# Substitutions in an antibody Fv modelled against an Emticicia viral A-type inclusion protein

A methionine, set in a helix among acidic neighbours, marked the site studied on the viral A-type inclusion protein from Emticicia. All structures and effects on binding below were predicted by a model, so they are plausible estimates and not measurements.

Target sequence: MKALLYILLAVITFSCANKYAEEAAKLKTETFKLHDEIMPVSMELETYRNKVMKKAETMDSTAKNQALEISKQLDQAYTDMEAWMPKLGDAADMKDGQEKVTALTELKAEGNKLKQKTIDARKKAEDFLK

Starting Fv: VH: QVQLQESGPGLVKPSETLSLTCTVSGFTSDILMIHWVRQAPGKGLEWLGVIISDGKTRYNTPFTSRLTISVDTSKNQFSLKLSSVTAADTAVYYCARSLFGVIDHWGQGTLVTVSS VL: EIVLTQSPDFQSVTPKEKVTITCRASQSVGKRLHWYQQKPDQSPKLLIKHATKLESGIPSRFSGSGSGTDFTLTINSLEAEDAATYYCQQLTPFRSTFGQGTKLEIK

Backbone model:
Amino acid sequence: MKALLYILLAVITFSCANKYAEEAAKLKTETFKLHDEIMPVSMELETYRNKVMKKAETMDSTAKNQALEISKQLDQAYTDMEAWMPKLGDAADMKDGQEKVTALTELKAEGNKLKQKTIDARKKAEDFLK
Amino acid sequence: QVQLQESGPGLVKPSETLSLTCTVSGFTSDILMIHWVRQAPGKGLEWLGVIISDGKTRYNTPFTSRLTISVDTSKNQFSLKLSSVTAADTAVYYCARSLFGVIDHWGQGTLVTVSS
Amino acid sequence: EIVLTQSPDFQSVTPKEKVTITCRASQSVGKRLHWYQQKPDQSPKLLIKHATKLESGIPSRFSGSGSGTDFTLTINSLEAEDAATYYCQQLTPFRSTFGQGTKLEIK
């Protein structure tokens, strides 16, 4: 009777620990994939900013102001990527458990927003350079 | 876990092309960022450039006319070519992996001597 | 180009002493500053990432501080095995420079 209860409790606690480890592994895979999707675009942002500012040198004040706004958005997307990457690395290195799952869940959500911001900034730069 | 190994000839004649290969294993990302860094004997570390596994590169400015970094993704092999070498290019050459904005793994390095 | 200037170039130190190495960037690099240890005939080894974060497996006597342009690596109780050359590095994902290095020797 008592030995069976101890076995049952051990199975329940092991099952909970496994669930957190499985969820963290899934989130890690998803957030690393998100990182890999954003990184090639982030690599282009400096080049786009330089091209946008170069084109604007010969344009009127309205277009120069537009170029400055686009440049600011490119810089912000780049800076957000630089802030996100260390947090993702730190969370991926955490011990398995609920805290790690929470951290990766938040970083996945932040990463999805960052992806959209990064793609949108590139799109604005491309449209300006047409 | 991540392992990097440089290979190539240890001796290169002046004016020829230095050619090295970095073989990378033990990674799980769809994108792999590999840096090349060199160190002349008794000198400090000098960053040469970086490549992403999709082929995009950035080179240190003094090397843009002589340096080519490339990748064969089917073999996870990254190549460095430095043309028109002189004795000033004698160095230990490292490949190194970055992840999340940090170089965290280095190869053991390979000495390349430029000499007649 | 962002130039990193380390100080001192060389220091001879006594075991158990607190050692401070500085790195100054020619323009702000935020927290994108990393510290490496290199022993003779070895590859560099990451010590501190993002200015202040100790890498896993590195002894707690190592610490980093700073942001922007002024950074410090501290060894709080030097051990004989810490004799090495130390480099600071700035890294965006796509461009990097290293400091010139600081060589520590044990008296």

Numbering ran sequentially along each chain, not by an antibody scheme. Binder residues carry the prefix VH or VL, whereas target residues, such as that methionine, M43, carry none. Each variant was made from and compared with the reference, the best design up to that point.

(1) VL T92Y replaced a CDR-L3 threonine that hydrogen-bonded to Y78. The substitution was expected to reduce affinity, and the starting Fv remained the reference. The variant could not be placed reliably on the target, so its contacts were unknown; the tyrosine ring may have been too bulky beside Y78.

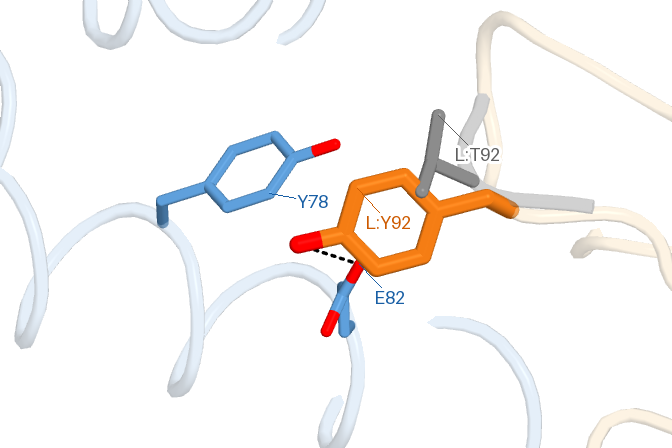
VL T92Y near Y78 and E82, with the old side chain in gray, the new one in orange and target residues in blue. The close-ups each come from a single predicted structure, whose polar contacts are dashed; some don't hold up in repeat predictions, and the text doesn't count them.

(2) VH D30P/VL F94Y altered a CDR-H1 aspartate lying near the like-charged D36 and a CDR-L3 phenylalanine resting against M39, S42, M43 and Y78. Reduced affinity was expected. No dependable binding geometry emerged. Proline may have distorted its loop, or the added hydroxyl may have suited the largely nonpolar patch poorly, but these effects could not be separated.

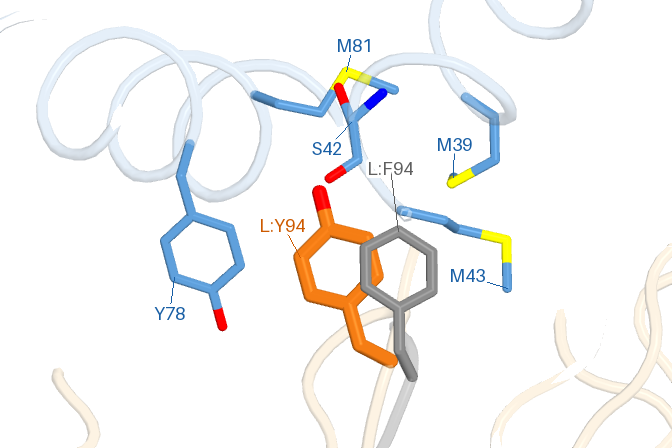
VL F94Y with M39, S42, M43, Y78 and M81.

(3) In VH F100D, aspartate replaced the CDR-H3 ring that nestled among F32, H35, M85, L88 and G89. This was expected to reduce affinity. The modelled complex was uncertain, but the likely cost was the loss of nonpolar contact together with the burial of a charge in a mostly hydrophobic pocket.

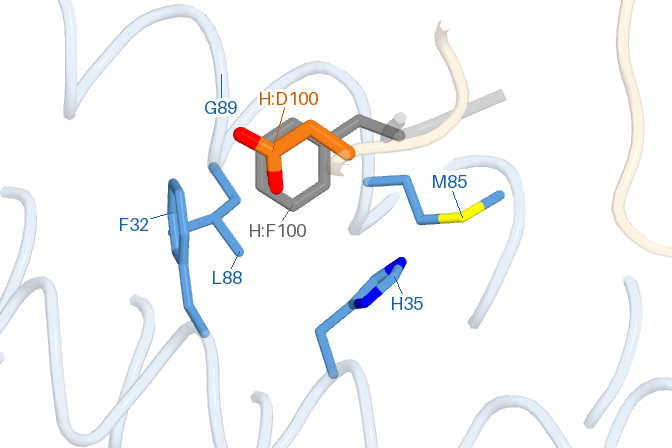
VH F100D among F32, H35, M85, L88 and G89.

(4) VH I52E exchanged a CDR-H2 isoleucine that lay against P40 and M43. Affinity was expected to fall, and the position of the Fv became doubtful. Glutamate was presumably a poor partner for these nonpolar side chains, particularly on an already acidic surface.

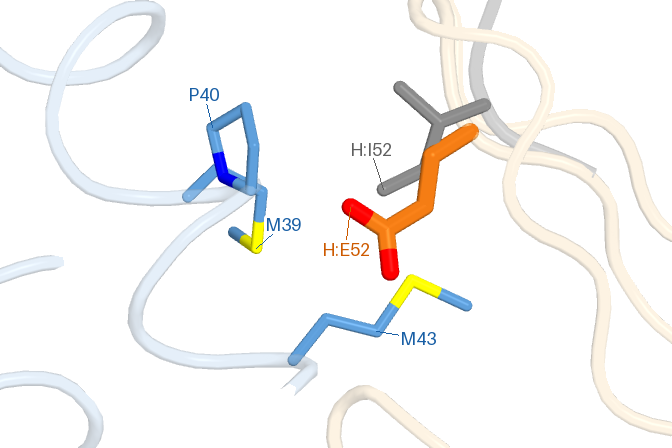
VH I52E, laid onto the earlier design's pose, with M39, P40 and M43.

(5) VH S29L/VL F94Y changed the serine hydrogen-bonded to D36 and, again, the ring contacting M39, S42, M43 and Y78. The pair was expected to reduce affinity and gave no trustworthy complex. Leucine lacks the serine's hydrogen-bonding hydroxyl, which offered one explanation. VL F94Y, shared with variant 2, offered another, although it was never examined alone.

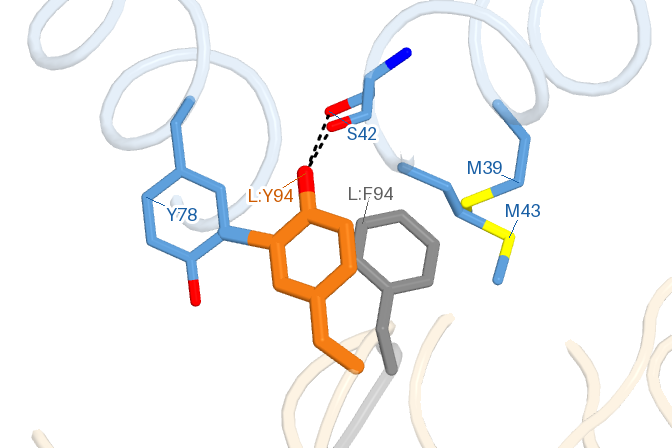
VL F94Y beside M39, S42, M43 and Y78.

(6) VH R58K shortened a CDR-H2 arginine that leaned on M43 and hydrogen-bonded to its backbone and to T47. It was expected to enhance affinity greatly, and the variant became the reference. Lysine preserved the interactions with M43 and traded the T47 bond for a salt bridge with E46. Elsewhere, VL T92 now reached Y78 through a backbone hydrogen bond, and VL P93 left M39. The compact ammonium group probably paired with E46 more readily than the broad guanidinium could from this position.

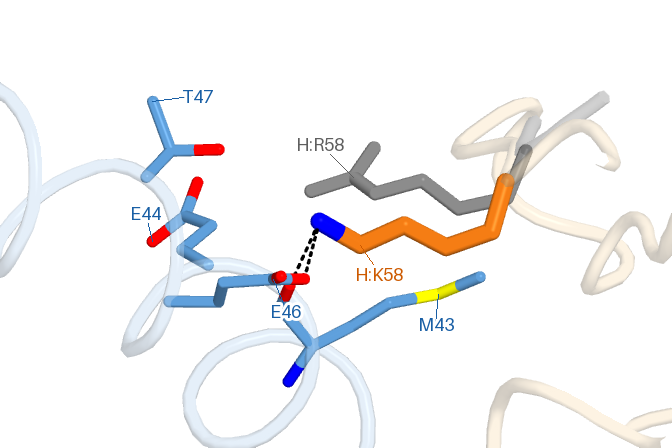
VH R58K with M43, E44, E46 and T47.

(7) VH I31L/VL T92S involved an isoleucine that touched D36 and made a backbone hydrogen bond with it, and the threonine linked to Y78. Enhanced affinity was expected, and both substitutions were carried forward. VH L31 contacted M39 as well as D36, though without the backbone bond in this model, while VL S92 kept the backbone bond to Y78. VH D30 also no longer sat close to D36. Added nonpolar contact and eased repulsion may have helped, but neither substitution could be credited alone.

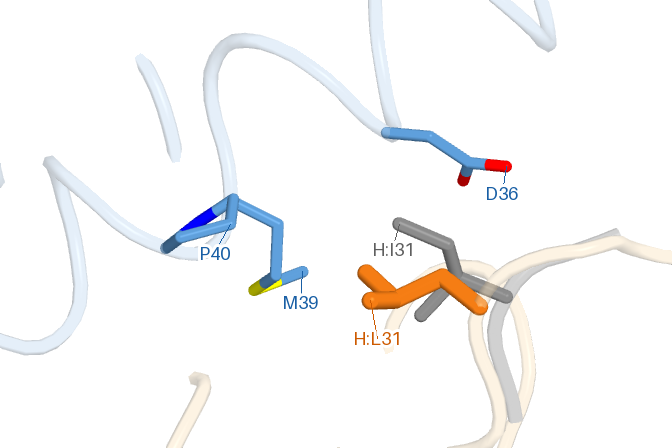
VH I31L beside D36, M39 and P40.

(8) VL R32N replaced the CDR-L1 arginine that lay along E82 and formed a salt bridge with it. Predicted affinity was essentially unchanged, so the reference was kept. Asparagine only grazed E82 and P86. The bridge apparently contributed little on balance, as is common when charged groups must shed water to pair.

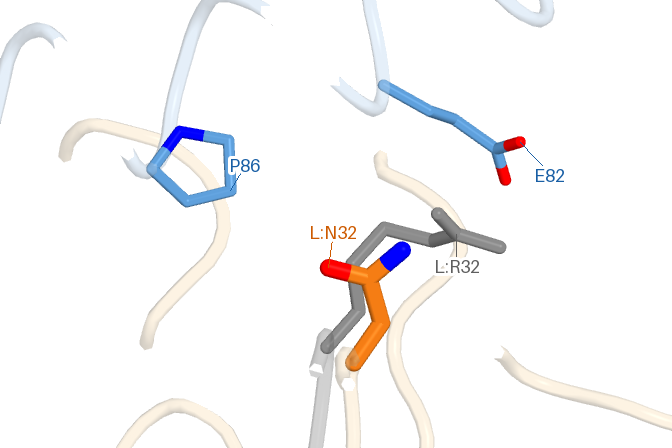
VL R32N with E82 and P86.

(9) VH V50P placed proline at a CDR-H2 position in marginal contact with M43. It was expected neither to enhance nor to reduce affinity and was not retained. Proline was just as peripheral, and the bond between VL S92 and Y78 merely switched from backbone to side chain. The position probably engaged the target too lightly for this exchange to matter.

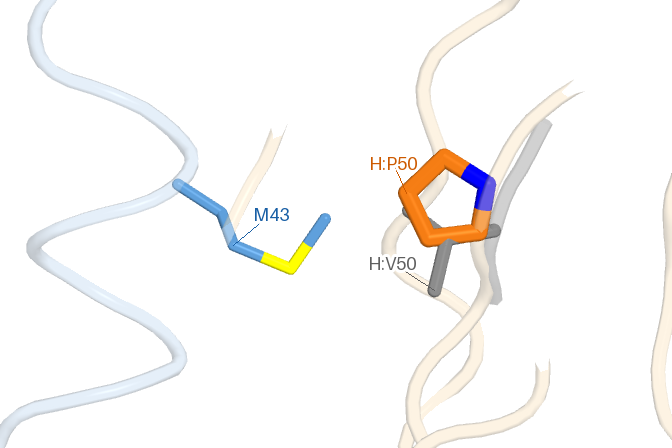
VH V50P next to M43.

(10) With VL F94L, the ring against M39, S42, M43 and Y78 gave way to an aliphatic side chain. No clear change in affinity was expected, and the reference stood. Leucine contacted M43, E46 and Y78, while VL P93 took up contact with M39. A smaller hydrophobic residue thus seemed sufficient, perhaps because its neighbour covered some of the vacated surface.

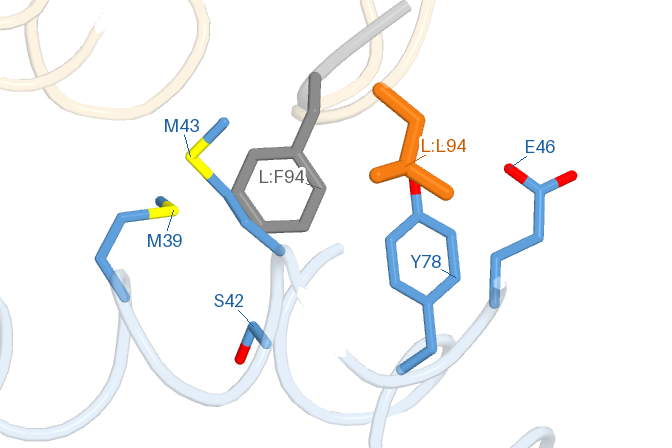
VL F94L with M39, S42, M43, E46 and Y78.

(11) VH F100L/VL K53H changed the ring in the pocket of F32, H35, M85, L88 and G89, along with a CDR-L2 lysine that bridged to D93 in this reference. Affinity was expected to stay about level, and neither substitution was kept. Leucine retained F32, H35 and L88, and histidine hydrogen-bonded to D90. Set beside variant 3, this suggested that the pocket required nonpolar character more than aromaticity, although the two substitutions might have offset each other.

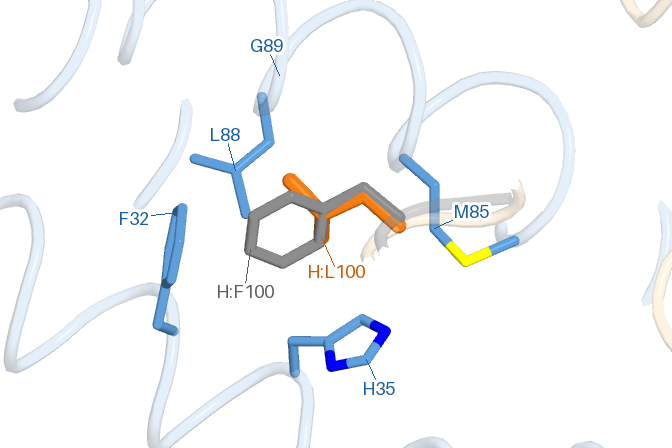
VH F100L among F32, H35, M85, L88 and G89.

(12) VH G101F/VL F94G added a ring at a CDR-H3 glycine that scarcely reached M85 and removed the one contacting M39, S42, M43 and Y78. The combination was expected to reduce affinity. VH F101 met M39, M81, E82 and M85, but VL G94 only brushed M43. Although VL S92 and VL P93 gained contacts, VH L31 lost M39, and the salt bridges from VH K56 to E44 and VH K58 to E46 disappeared. Relocating the bulk may have shifted the Fv at the expense of these pairings.

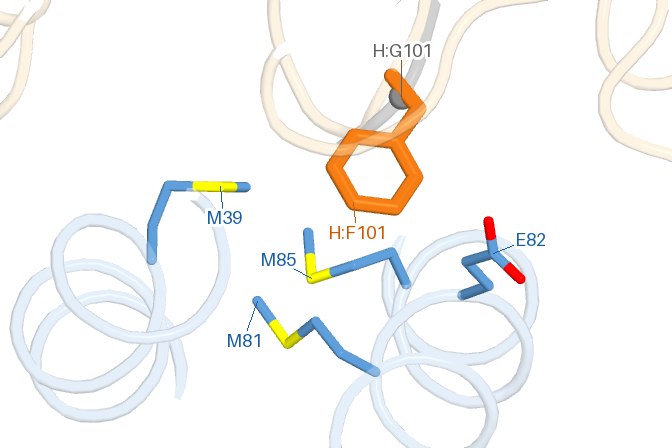
VH G101F with M39, M81, E82 and M85.

(13) VL P93N replaced a CDR-L3 proline that sat against Y78, E82 and M85. This substitution was expected to enhance affinity and entered the reference. Asparagine contacted E46 and Y78, hydrogen-bonded to E46 and made a backbone hydrogen bond with E82, while VL S92 lost its bond to Y78. Unlike proline, asparagine can donate hydrogen bonds from both backbone and side chain, which plausibly suited the flanking glutamates.

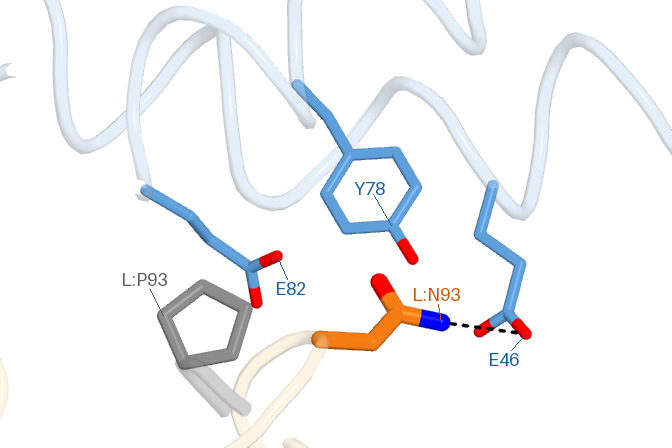
VL P93N with E46, Y78 and E82, the old binder laid onto the new pose.

(14) VH L31N/VL K53G altered the leucine on D36 and M39, whose backbone bond to D36 had reappeared, and the lysine now paired with D90. A reduction in affinity was expected. Asparagine still touched D36 and M39 but lacked the backbone bond, and glycine made no lasting contact. The missing salt bridge, a more polar neighbour for M39, or both could have been responsible.

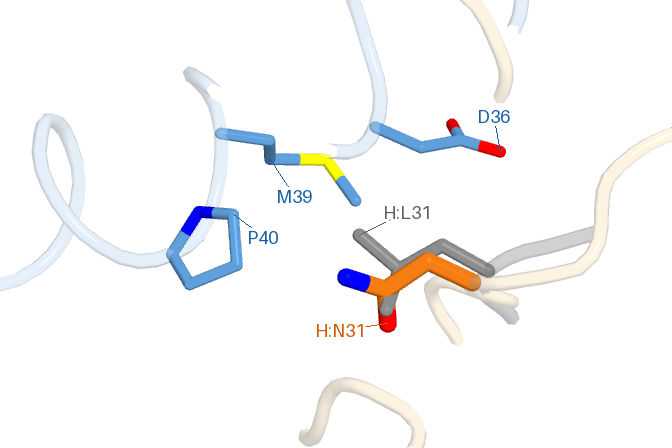
VH L31N beside D36, M39 and P40.

(15) VL N93Q lengthened the amide residue that engaged E46, Y78 and E82. Expected affinity remained much the same, and asparagine was retained. Glutamine gave up E46 but touched Y78 and formed backbone hydrogen bonds with Y78 and E82. The side-chain bond to E46 therefore appeared replaceable.

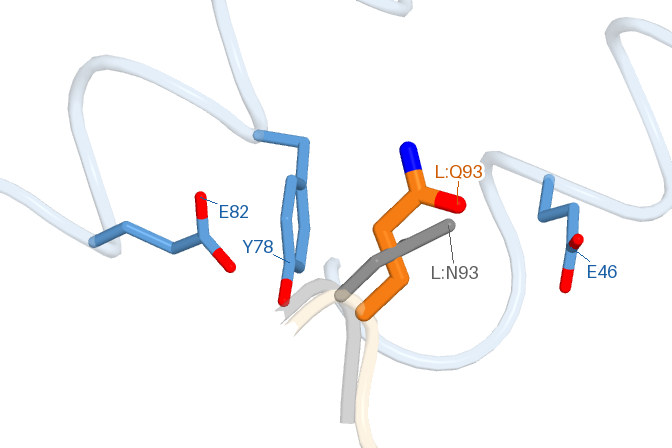
VL N93Q with E46, Y78 and E82.

(16) VL N93V put a branched, nonpolar residue in place of the same asparagine between E46, Y78 and E82. Little effect on affinity was expected, leaving the reference as it was. Valine lay against M39, Y78, M81, E82 and M85 without the former hydrogen bonds. VH K58 moved from E46 to T47, VL S92 bonded to Y78, VH F100 lost M85 and VL F94 lost M39. Broader nonpolar contact seemingly balanced these losses.

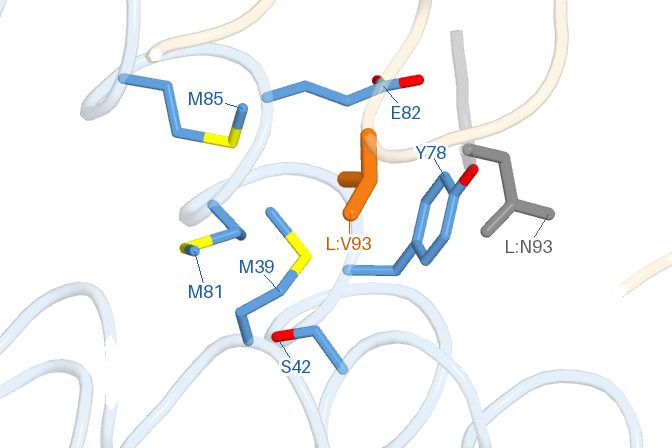
VL N93V with M39, S42, Y78, M81, E82 and M85, the old binder laid onto the new pose.

(17) VH K56T/VL R32D exchanged a lysine that lay across P40, M43 and E44, bridging to the last, and the arginine paired with E82. Together they were expected to reduce affinity. Threonine touched M43 and E44 without a salt bridge, and aspartate brought a negative charge close to E82. Because neutral asparagine had been tolerated in place of VL R32, repulsion there or the loss of VH K56 seemed a likelier cause than the absence of arginine itself.

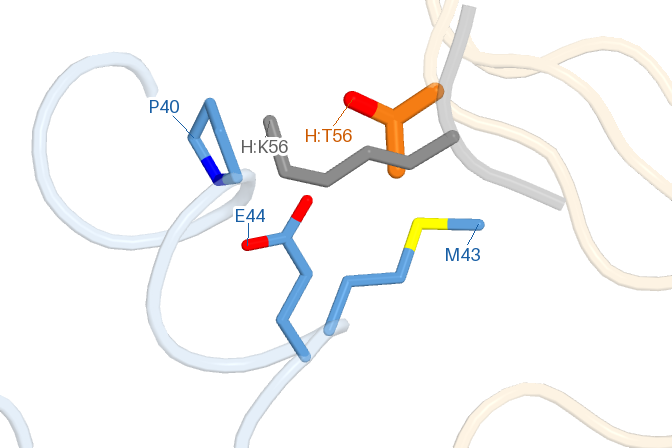
VH K56T with P40, M43 and E44.

The best design overall was variant 13, which carried VH I31L/R58K and VL T92S/P93N. Its interface was modelled with confidence, and the substitutions together were expected to enhance affinity greatly over the starting Fv.

Final Fv: VH: QVQLQESGPGLVKPSETLSLTCTVSGFTSDLLMIHWVRQAPGKGLEWLGVIISDGKTKYNTPFTSRLTISVDTSKNQFSLKLSSVTAADTAVYYCARSLFGVIDHWGQGTLVTVSS VL: EIVLTQSPDFQSVTPKEKVTITCRASQSVGKRLHWYQQKPDQSPKLLIKHATKLESGIPSRFSGSGSGTDFTLTINSLEAEDAATYYCQQLSNFRSTFGQGTKLEIK

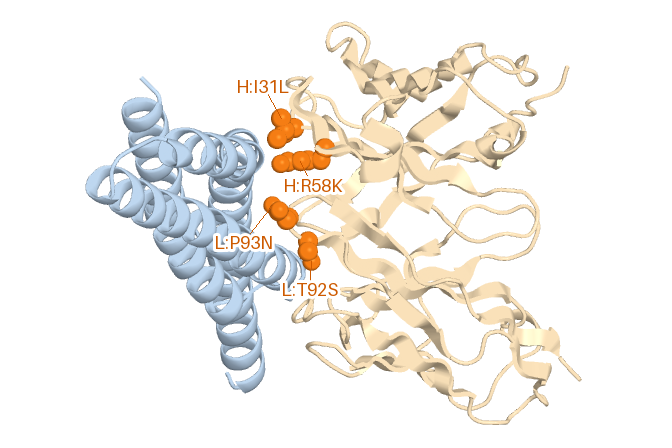
The whole final complex, with the target in pale blue, the binder in pale orange and side chains that differ from the start as orange spheres.

Overall, the predictions favored a hydrophobic centre bordered by partners for the target's acidic residues. VH F100 filled the pocket around F32, H35 and L88, while VH L31, VH M33, VH I52 and VL F94 covered the stretch from M39 to M43. Leucine appeared an adequate substitute for either phenylalanine. At the border, lysine was strongly preferred to arginine at VH 58, facing E46 alongside VL R95, and VH K56, VL K49 and VL K53 paired with E44, D93 and D90, respectively. Opposite E82, VL 32 could be arginine or neutral asparagine. At VL 93, asparagine outperformed proline, and glutamine and valine did about as well as asparagine, so release from proline's constraints may have mattered more than any particular side chain.

The predictions disfavored acidic residues at VH 52 and VH 100 and tyrosine at VL 92. On the less direct evidence of paired substitutions, they also argued against tyrosine or glycine at VL 94, aspartate facing E82, and removal of the salt-bridging lysines without a substitute polar contact.